The target is a WYL domain-containing protein from Hyphomicrobiales.

Target sequence: MTAERLKRAILDRRCLTAWYRGTERRFALHALGLKADGTPAAFAFQYGGGTTTNLPARGEWRCFDLDQLADIQQNGDRWRTPPNYNLARQTCLAEILLSIPER

Starting antibody Fv, numbered sequentially along each chain: VH: QVQLVQSGAEVKKPGSSVKVSCKASGYSFSDSSLNWVRQAPGQGLEWMGRIVPLLDFIDYNGKFKGRVTITADKSTSTAYMELSSLRSEDTAVYYCARQARGNLALAYWGQGTLVTVSS VL: DIVMTQTPLSLPVTPGEPASISCRSSKSLVSKNGNTLLYWYLQKPGQSPQLLIYQASNRASGVPDRFSGSGSGTDFTLKISRVEAEDVGVYYCAQSLEGLTTFGGGTKVEIK

The predicted pose of the binder on its target:
């Protein structure tokens, strides 16, 4: 179920709301894959919600461990791919399994 | 620790299908990928494909694409490999193997399942 | 597809003597993160394969220190400094770059 929602969100470019480490996050999911240690993870642009630290007003790229995302829902927010989206330079995922194409 | 226990040996006729199971224990089913590897008698190891169970993401060796189906049931921590349209050349021991956390190695191997295809 | 070439195919050894197995890949096995995704496995007679060396040079847990891996890029070597009777079996190198695994053809080590 969770995997299906994440894949669909990428394919349809739908923003998500989920709980992560005690706060609600709003984000545009851009890639799914494996961290260098093999942990399944999501490379996402968080544009709203909480964090363990302050979120910059323009948003920030996040690396979410997939097993810590809960209550994942589509939220209807406008999709955003910031101009600094760069799969070759990101450090979240060592192996990318599904992603938004770069421009 | 992680243990992988596979279903028992099978004897099949050409043209039929076989489904081999691989049950994980030790609560590691969310770790990276589970792989299927076969070994024909007297031959080397041949990778068939893998699944990342948390993402339900599957890659196949192109040699087997179209005949092999890999699935997983997270609720039972069990992976499956189904090979269809069996031929005598498919007689082999079929292994499941899972990656260790931290190094991507195939560190955990099942005991193997002998599938014999004969008339 | 990455091709893995192992030599020799058969390696008869005298107990107590060193042994060396070569593995060559058709492509560099260095990942985006700088890790070399080259692995060595041993399959003892009648057993499942077992991991010996991960990421070219690191011994897996429980593997004796007489086993060592070396190499970089495309050329790799497994050495056994002093072969013991329990070391007989078929040794496989393997690569796992980008999630796809390719095994070498194997090297059968046996006691003379």
């Amino acid at each position: 179920m969770t995997a299906e929602r994440l894949k669909r969100a990428i394919l349809d470019r739908r923003c998500l709301t989920a709980w992560y480490r005690g706060t609600e996050r709003r984000f545009a999911l851009h890639a799914l894959g494996l961290k260098a240690d093999g942990t399944p993870a999501a490379f996402a642009f968080q544009y709203g919600g909480g964090t363990t630290t302050n979120l910059p007003a323009r948003g920030e790229w996040r690396c979410f461990d997939l097993d810590q995302l809960a209550d994942i829902q589509q939220n209807g927010d406008r999709w955003r791919t910031p101009p600094n989206y760069n799969l070759a330079r990101q450090t979240c995922l060592a192996e990318i399994l599904l992603s938004i194409p770069e421009r | 620790q992680v243990q992988l226990v596979q279903s028992g040996a099978e004897v099949k006729k050409p043209g039929s299908s076989v489904k081999v199971s691989c049950k994980a224990s030790g609560y590691s089913f969310s770790d990276s990928s589970l792989n299927w590897v076969r070994q024909a008698p007297g031959q080397g190891l041949e990778w068939m494909g893998r699944i990342v169970p948390l993402l339900d993401f599957i890659d196949y060796n192109g040699k087997f694409k179209g005949r092999v189906t890999i699935t997983a049931d997270k609720s039972t921590s069990t992976a499956y490999m189904e090979l269809s349209s069996l031929r005598s050349e498919d007689t082999a021991v079929y292994y499941c193997a899972r990656q260790a956390r931290g190094n991507l190695a195939l560190a955990y191997w099942g005991q193997g399942t002998l599938v014999t295809v004969s008339s | 597809d990455i091709v893995m070439t192992q030599t020799p195919l058969s390696l008869p050894v005298t107990p107590g003597e060193p042994a060396s197995i070569s593995c060559r890949s058709s492509k560099s096995l260095v990942s985006k993160n700088g890790n070399t995704l080259l692995y060595w496995y041993l399959q003892k007679p009648g057993q499942s394969p077992q991991l010996l060396i991960y990421q070219a040079s690191n011994r897996a847990s429980g593997v004796p220190d007489r086993f060592s891996g070396s190499g970089s890029g495309t050329d790799f070597t497994l050495k056994i400094s002093r072969v013991e009777a329990e070391d007989v079996g078929v040794y496989y190198c393997a690569q796992s770059l980008e999630g796809l695994t390719t095994f070498g053809g194997g090297t059968k080590v046996e006691i003379k």

All structures here are computed, and the binding outcomes are predicted from their interfaces rather than measured.

## Mutant 1: light-chain S31N/N33L

Both mutations lie in CDR-L1, where the old residues have no assignable contacts because the starting design lacks a reliable pose. The pair is predicted to boost binding greatly, and this mutant becomes the incumbent. Light-chain L33 packs against target A36 and A94, while N31 makes no consistent contact. Leucine plausibly suits these small nonpolar side chains better than asparagine, but neither mutation is tested alone.

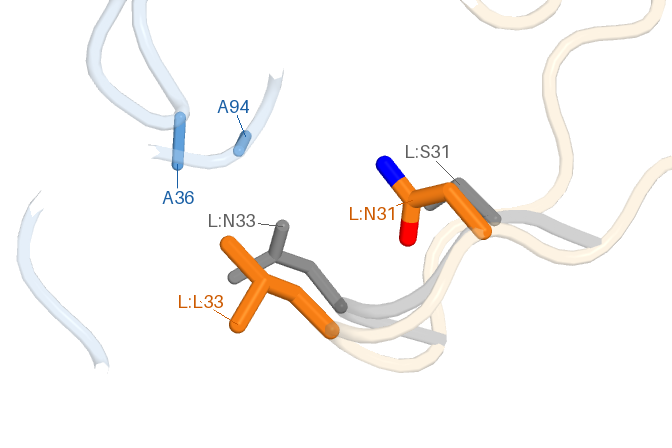
Light-chain S31N/N33L near target A36 and A94, with old side chains in gray, new ones in orange and target residues in blue. Throughout, dashed lines are the polar contacts of just the one model drawn; the text goes by what most predictions agree on, which may be fewer bonds.

## Mutant 2: heavy-chain L104F

In CDR-H3, L104 rests against D37 in a target loop. Phenylalanine here is predicted to impair binding severely. The ring reaches target L34, A36, G38 and A94 but leaves D37, and heavy-chain R101 loses target T39. Its bulk may disturb how CDR-H3 sits against the loop.

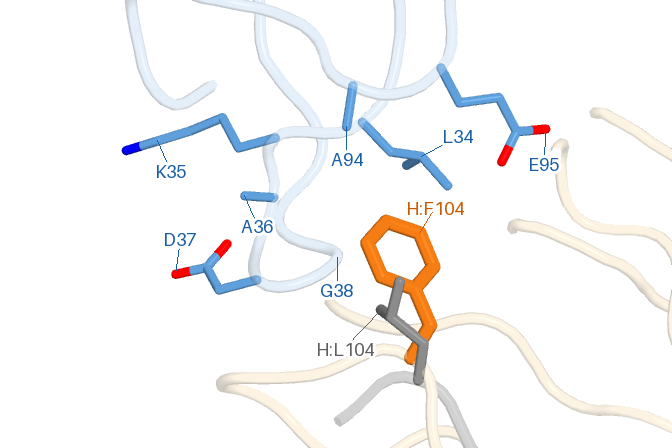
Heavy-chain L104F beside target L34, A36, D37, G38 and A94.

## Mutant 3: heavy-chain F57L

F57 in CDR-H2 packs against target K7, L97 and L98. With leucine, predicted binding is essentially unchanged, and the incumbent stays. L57 contacts target L34 instead, as does heavy-chain L55, which gives up target L32. Another sizable hydrophobic residue can apparently serve on these nonpolar strands.

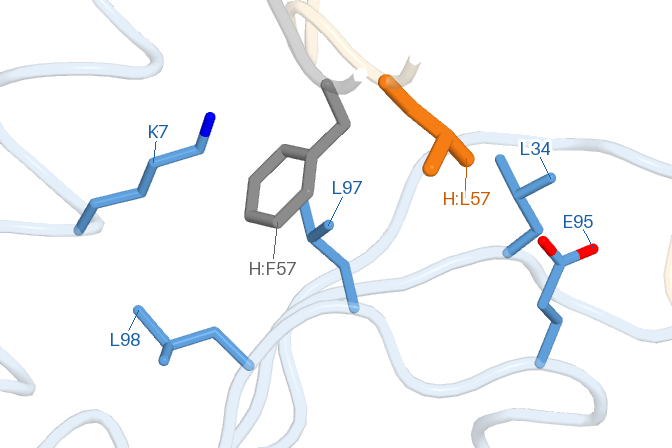
Heavy-chain F57L with target K7, L34, L97 and L98.

## Mutant 4: heavy-chain F57I

Isoleucine now replaces the same ring, which lies against target K7, L97 and L98. This mutation is predicted to diminish binding. I57 retains only L97, and heavy-chain L55 again loses target L32. Isoleucine matches leucine in size, so its branching near the backbone may be what fits poorly.

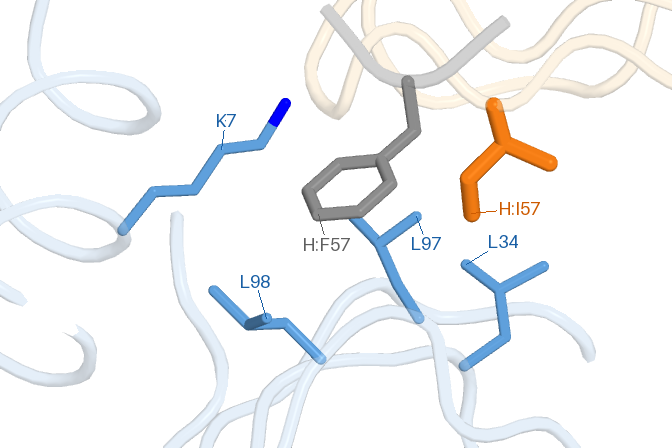
Heavy-chain F57I with target K7, L34, L97 and L98.

## Mutant 5: heavy-chain L54I

L54, also in CDR-H2, touches target P40 and L66. The exchange is predicted to improve binding, and L54I joins the incumbent. I54 keeps both contacts and adds target D67. The branched shape probably fits better where the target's strand and helix meet.

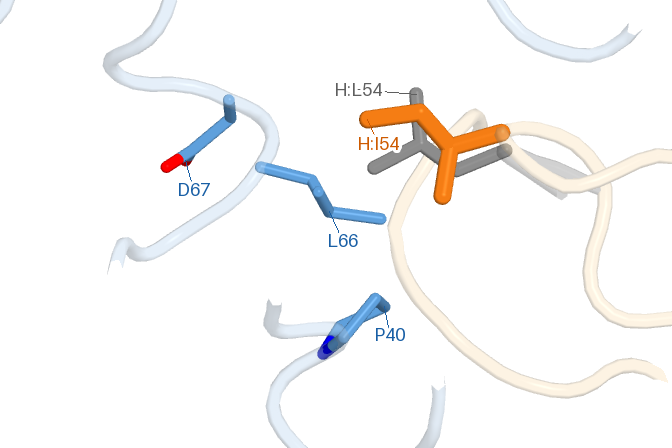
Heavy-chain L54I against target P40, L66 and D67.

## Mutant 6: heavy-chain F57T with light-chain E98Y

In the incumbent, heavy-chain F57 packs on target L97, and light-chain E98 in CDR-L3 grazes target E95. Together, the mutations are predicted to diminish binding sharply. No reliable pose remains. Small, polar threonine is probably a poor partner for L97, although the tyrosine may share the blame.

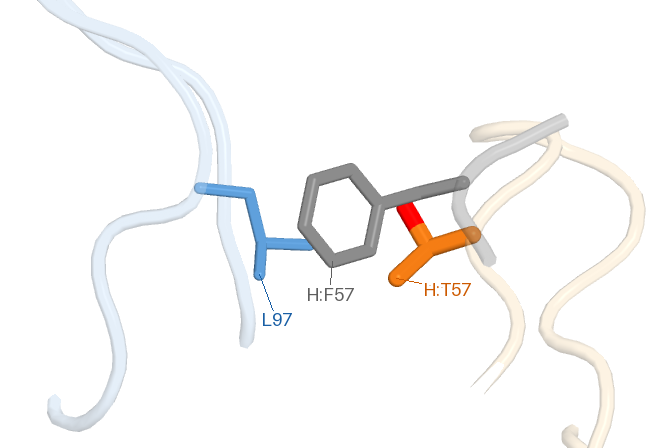
The heavy-chain F57T mutation near target L97.

## Mutant 7: light-chain N35I

N35 in CDR-L1 has no persistent contact with the target. Isoleucine is predicted to leave binding about the same and is not kept. It makes no lasting contact either, so the added hydrophobic surface presumably has nothing to bury against.

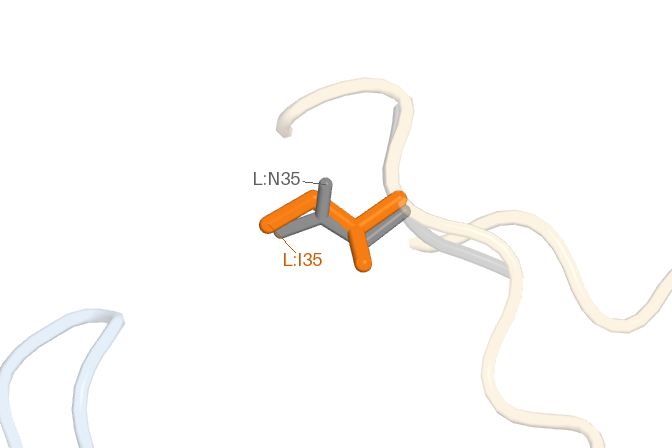
Light-chain N35I, with no target residue close enough to draw.

## Mutant 8: heavy-chain G102E

G102 in CDR-H3 forms a backbone-to-backbone hydrogen bond with target D37. The mutant is predicted to impair binding markedly. E102 only brushes D37, and the bond is gone, though new ones appear from the light chain to target L93 and E95. Glycine likely permits a close approach that a longer, negatively charged residue cannot make to an aspartate.

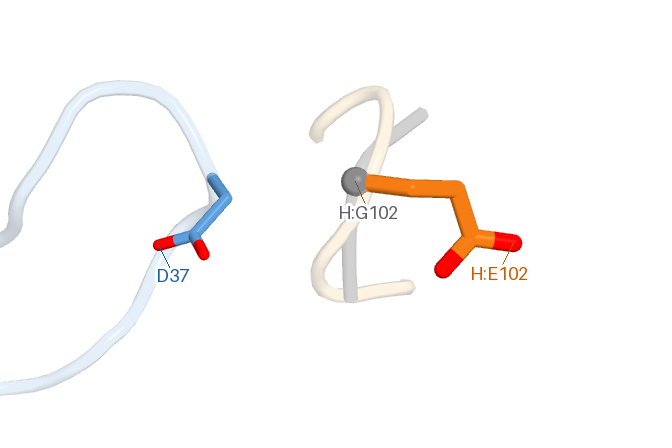
Heavy-chain G102E next to target D37.

## Mutant 9: heavy-chain D31Y

D31 in CDR-H1 sits close to the like charge of target D67. Tyrosine is predicted to boost binding, giving a new incumbent. Y31 packs against target P40, L66 and D67, taking over the last two from heavy-chain I54. Heavy-chain L55 gains target G33 and L97, and F57 gains target L34, although heavy-chain D56 loses a hydrogen bond to target K7. The benefit probably combines relief of repulsion with aromatic packing.

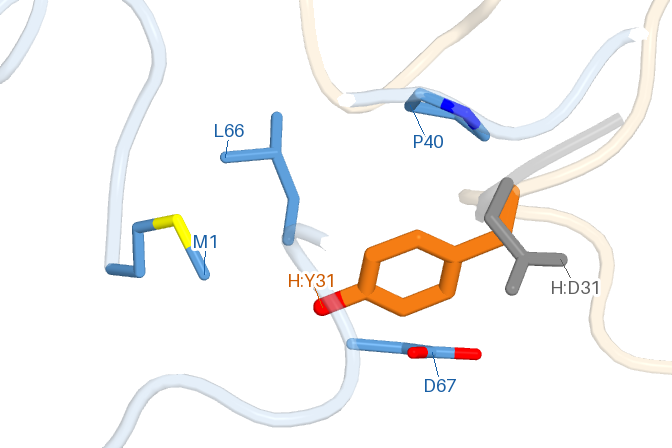
Heavy-chain D31Y with target M1, P40, L66 and D67.

## Mutant 10: heavy-chain F57G

F57 now covers target L34, E95, I96 and L97. Removing its side chain is predicted to impair binding greatly. G57 makes only glancing contact with target K7 and L97. The loss of nonpolar packing is the likely cause, consistent with leucine being the only tolerated replacement so far.

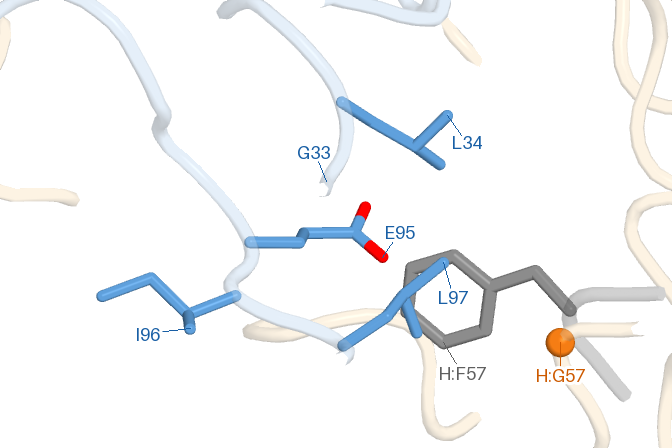
Heavy-chain F57G facing target L34, E95, I96 and L97.

## Mutant 11: light-chain K32H

K32 in CDR-L1 just reaches target L93. Histidine in its place is predicted to diminish binding. H32 nevertheless hydrogen-bonds to the backbones of target Q90 and L93 and to the Q90 side chain, and packs on target A94. Meanwhile, heavy-chain L55 loses target G33 and L97, and F57 loses target L34. The light chain's gains seem to cost more valuable CDR-H2 packing.

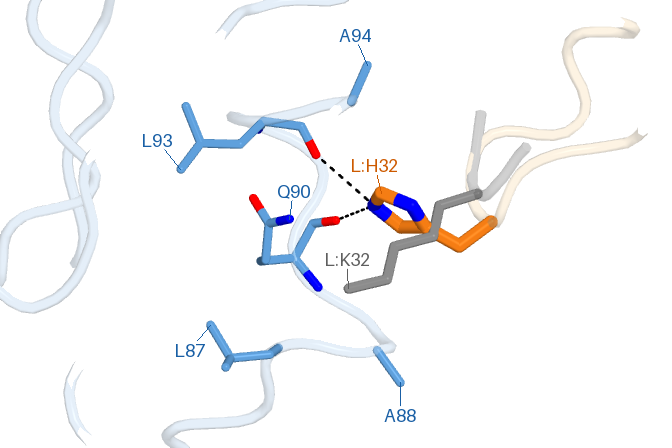
Light-chain K32H near target Q90, L93 and A94, with the old binder laid onto the new pose.

## Mutant 12: heavy-chain L104F

This mutation returns in an incumbent carrying heavy-chain D31Y/L54I, where L104 still lies against target D37. Once more it is predicted to diminish binding steeply. F104 again trades D37 for target L34, A36, G38 and A94, and heavy-chain F57 loses target I96. The repeat suggests that the ring fits poorly in either background.

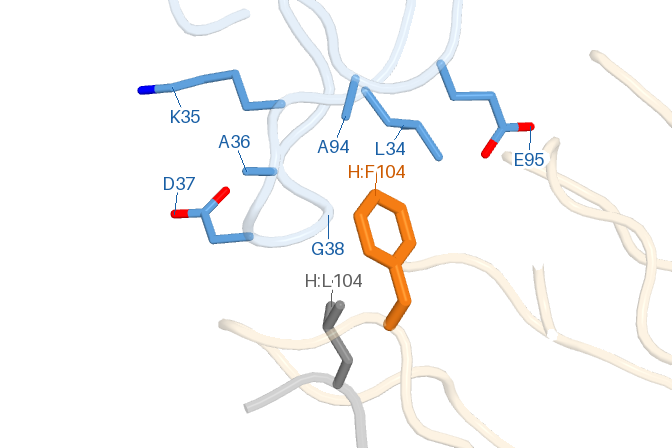
Heavy-chain L104F among target L34, A36, D37, G38 and A94.

## Mutant 13: heavy-chain L104F with light-chain K32H

Heavy-chain L104 contacts target D37, while light-chain K32 skims target L93. Changing both is predicted to impair binding, though less than L104F alone. The pose shifts, with F104 against target L34, A36, A94 and E95, and H32 bonded to target Q90 and L93. Heavy-chain L55 and F57 lose the same contacts as with K32H alone. The shift may partly accommodate the ring without restoring CDR-H2 packing.

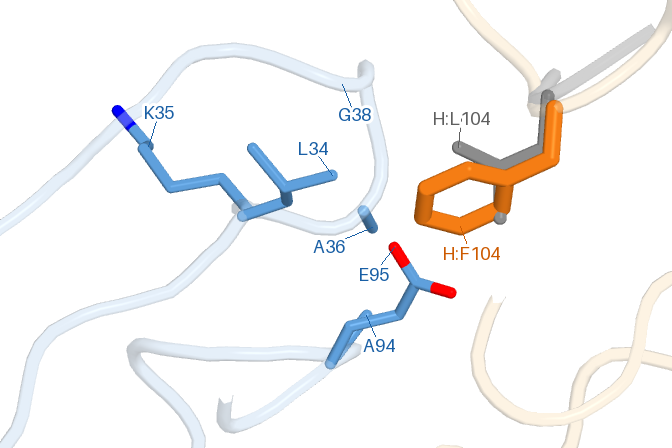
Heavy-chain L104F near target L34, A36, A94 and E95, with the old binder laid onto the new pose.

## Mutant 14: heavy-chain L104F with light-chain E98G

This pair replaces the leucine against target D37 and the glutamate at the fringe of target E95. The combination is predicted to diminish binding. F104 touches target D37 and G38, and G98 has no stable contact. In the heavy chain, R50 loses its salt bridge to target E95, Y31 loses target P40, and F57 loses target I96. Keeping the D37 contact is apparently not enough, though the losses cannot be divided between the mutations.

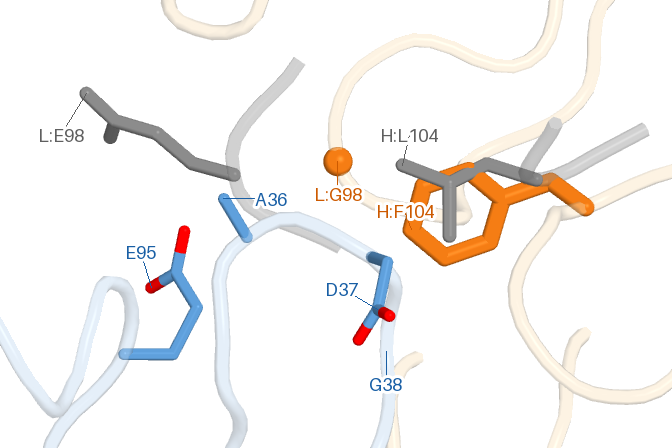
Heavy-chain L104F/light-chain E98G with target A36, D37, G38 and E95.

## Mutant 15: light-chain K32H/E98G

K32 and E98 make only marginal contact with target L93 and E95, respectively. The double mutant is predicted to impair binding. H32 bonds to target Q90 and L93 and packs on target A88 and A94, while G98 stays at the edge of target E95. Heavy-chain L55 again loses target G33 and L97, and F57 loses target L34. This pattern accompanies every K32H mutant and probably explains the result.

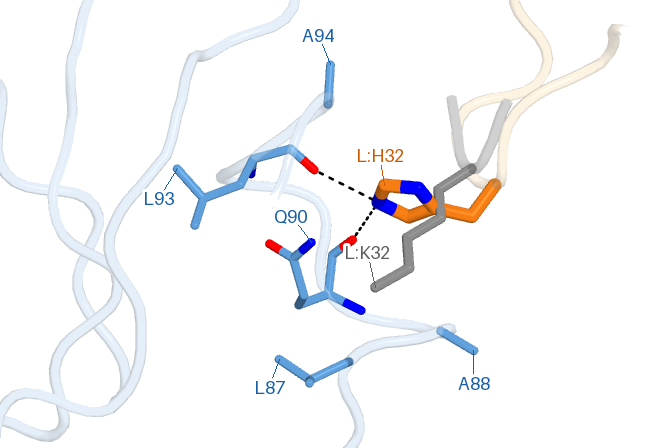
Light-chain K32H near target A88, Q90, L93 and A94, with the old binder laid onto the new pose.

## The final design

The best design is mutant 9, which carries heavy-chain D31Y/L54I and light-chain S31N/N33L. Its interface is confidently modelled, and it is predicted to bind far better than the starting design.

Final sequence: VH: QVQLVQSGAEVKKPGSSVKVSCKASGYSFSYSSLNWVRQAPGQGLEWMGRIVPILDFIDYNGKFKGRVTITADKSTSTAYMELSSLRSEDTAVYYCARQARGNLALAYWGQGTLVTVSS VL: DIVMTQTPLSLPVTPGEPASISCRSSKSLVNKLGNTLLYWYLQKPGQSPQLLIYQASNRASGVPDRFSGSGSGTDFTLKISRVEAEDVGVYYCAQSLEGLTTFGGGTKVEIK

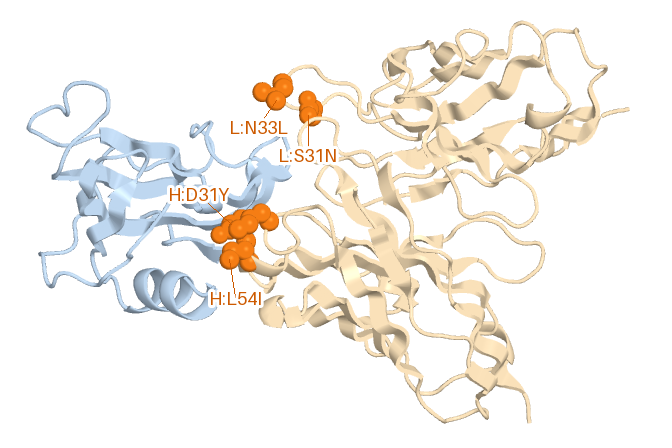
The final complex, with the target in pale blue, the binder in pale orange and side chains that differ from the start as orange spheres.

## What the target wants

The predictions favor hydrophobic coverage of the target's strands, supplied mainly by CDR-H2. Heavy-chain V52, L55 and F57 together cover target L32 to L34 and E95 to L97, and the L55 backbone bonds to target K7. Position 57 needs a large nonpolar residue, phenylalanine or possibly leucine. Around target P40, L66 and D67, the preferred heavy-chain residues are tyrosine at 31 and isoleucine at 54.

The target's A36–D37 loop is best met by heavy-chain glycine at 102 and leucine at 104, with light-chain L33, introduced alongside N31, against A36. Positive partners suit the acidic residues: heavy-chain R50 pairs with target E95, and R101 with target D67. The light-chain G99 backbone also bonds to E95.

The predictions disfavor acidic residues at heavy-chain 31 and 102, small or β-branched residues at heavy-chain 57, and phenylalanine at heavy-chain 104. They also argue against histidine at light-chain 32, whose extra hydrogen bonds come with the loss of CDR-H2 packing.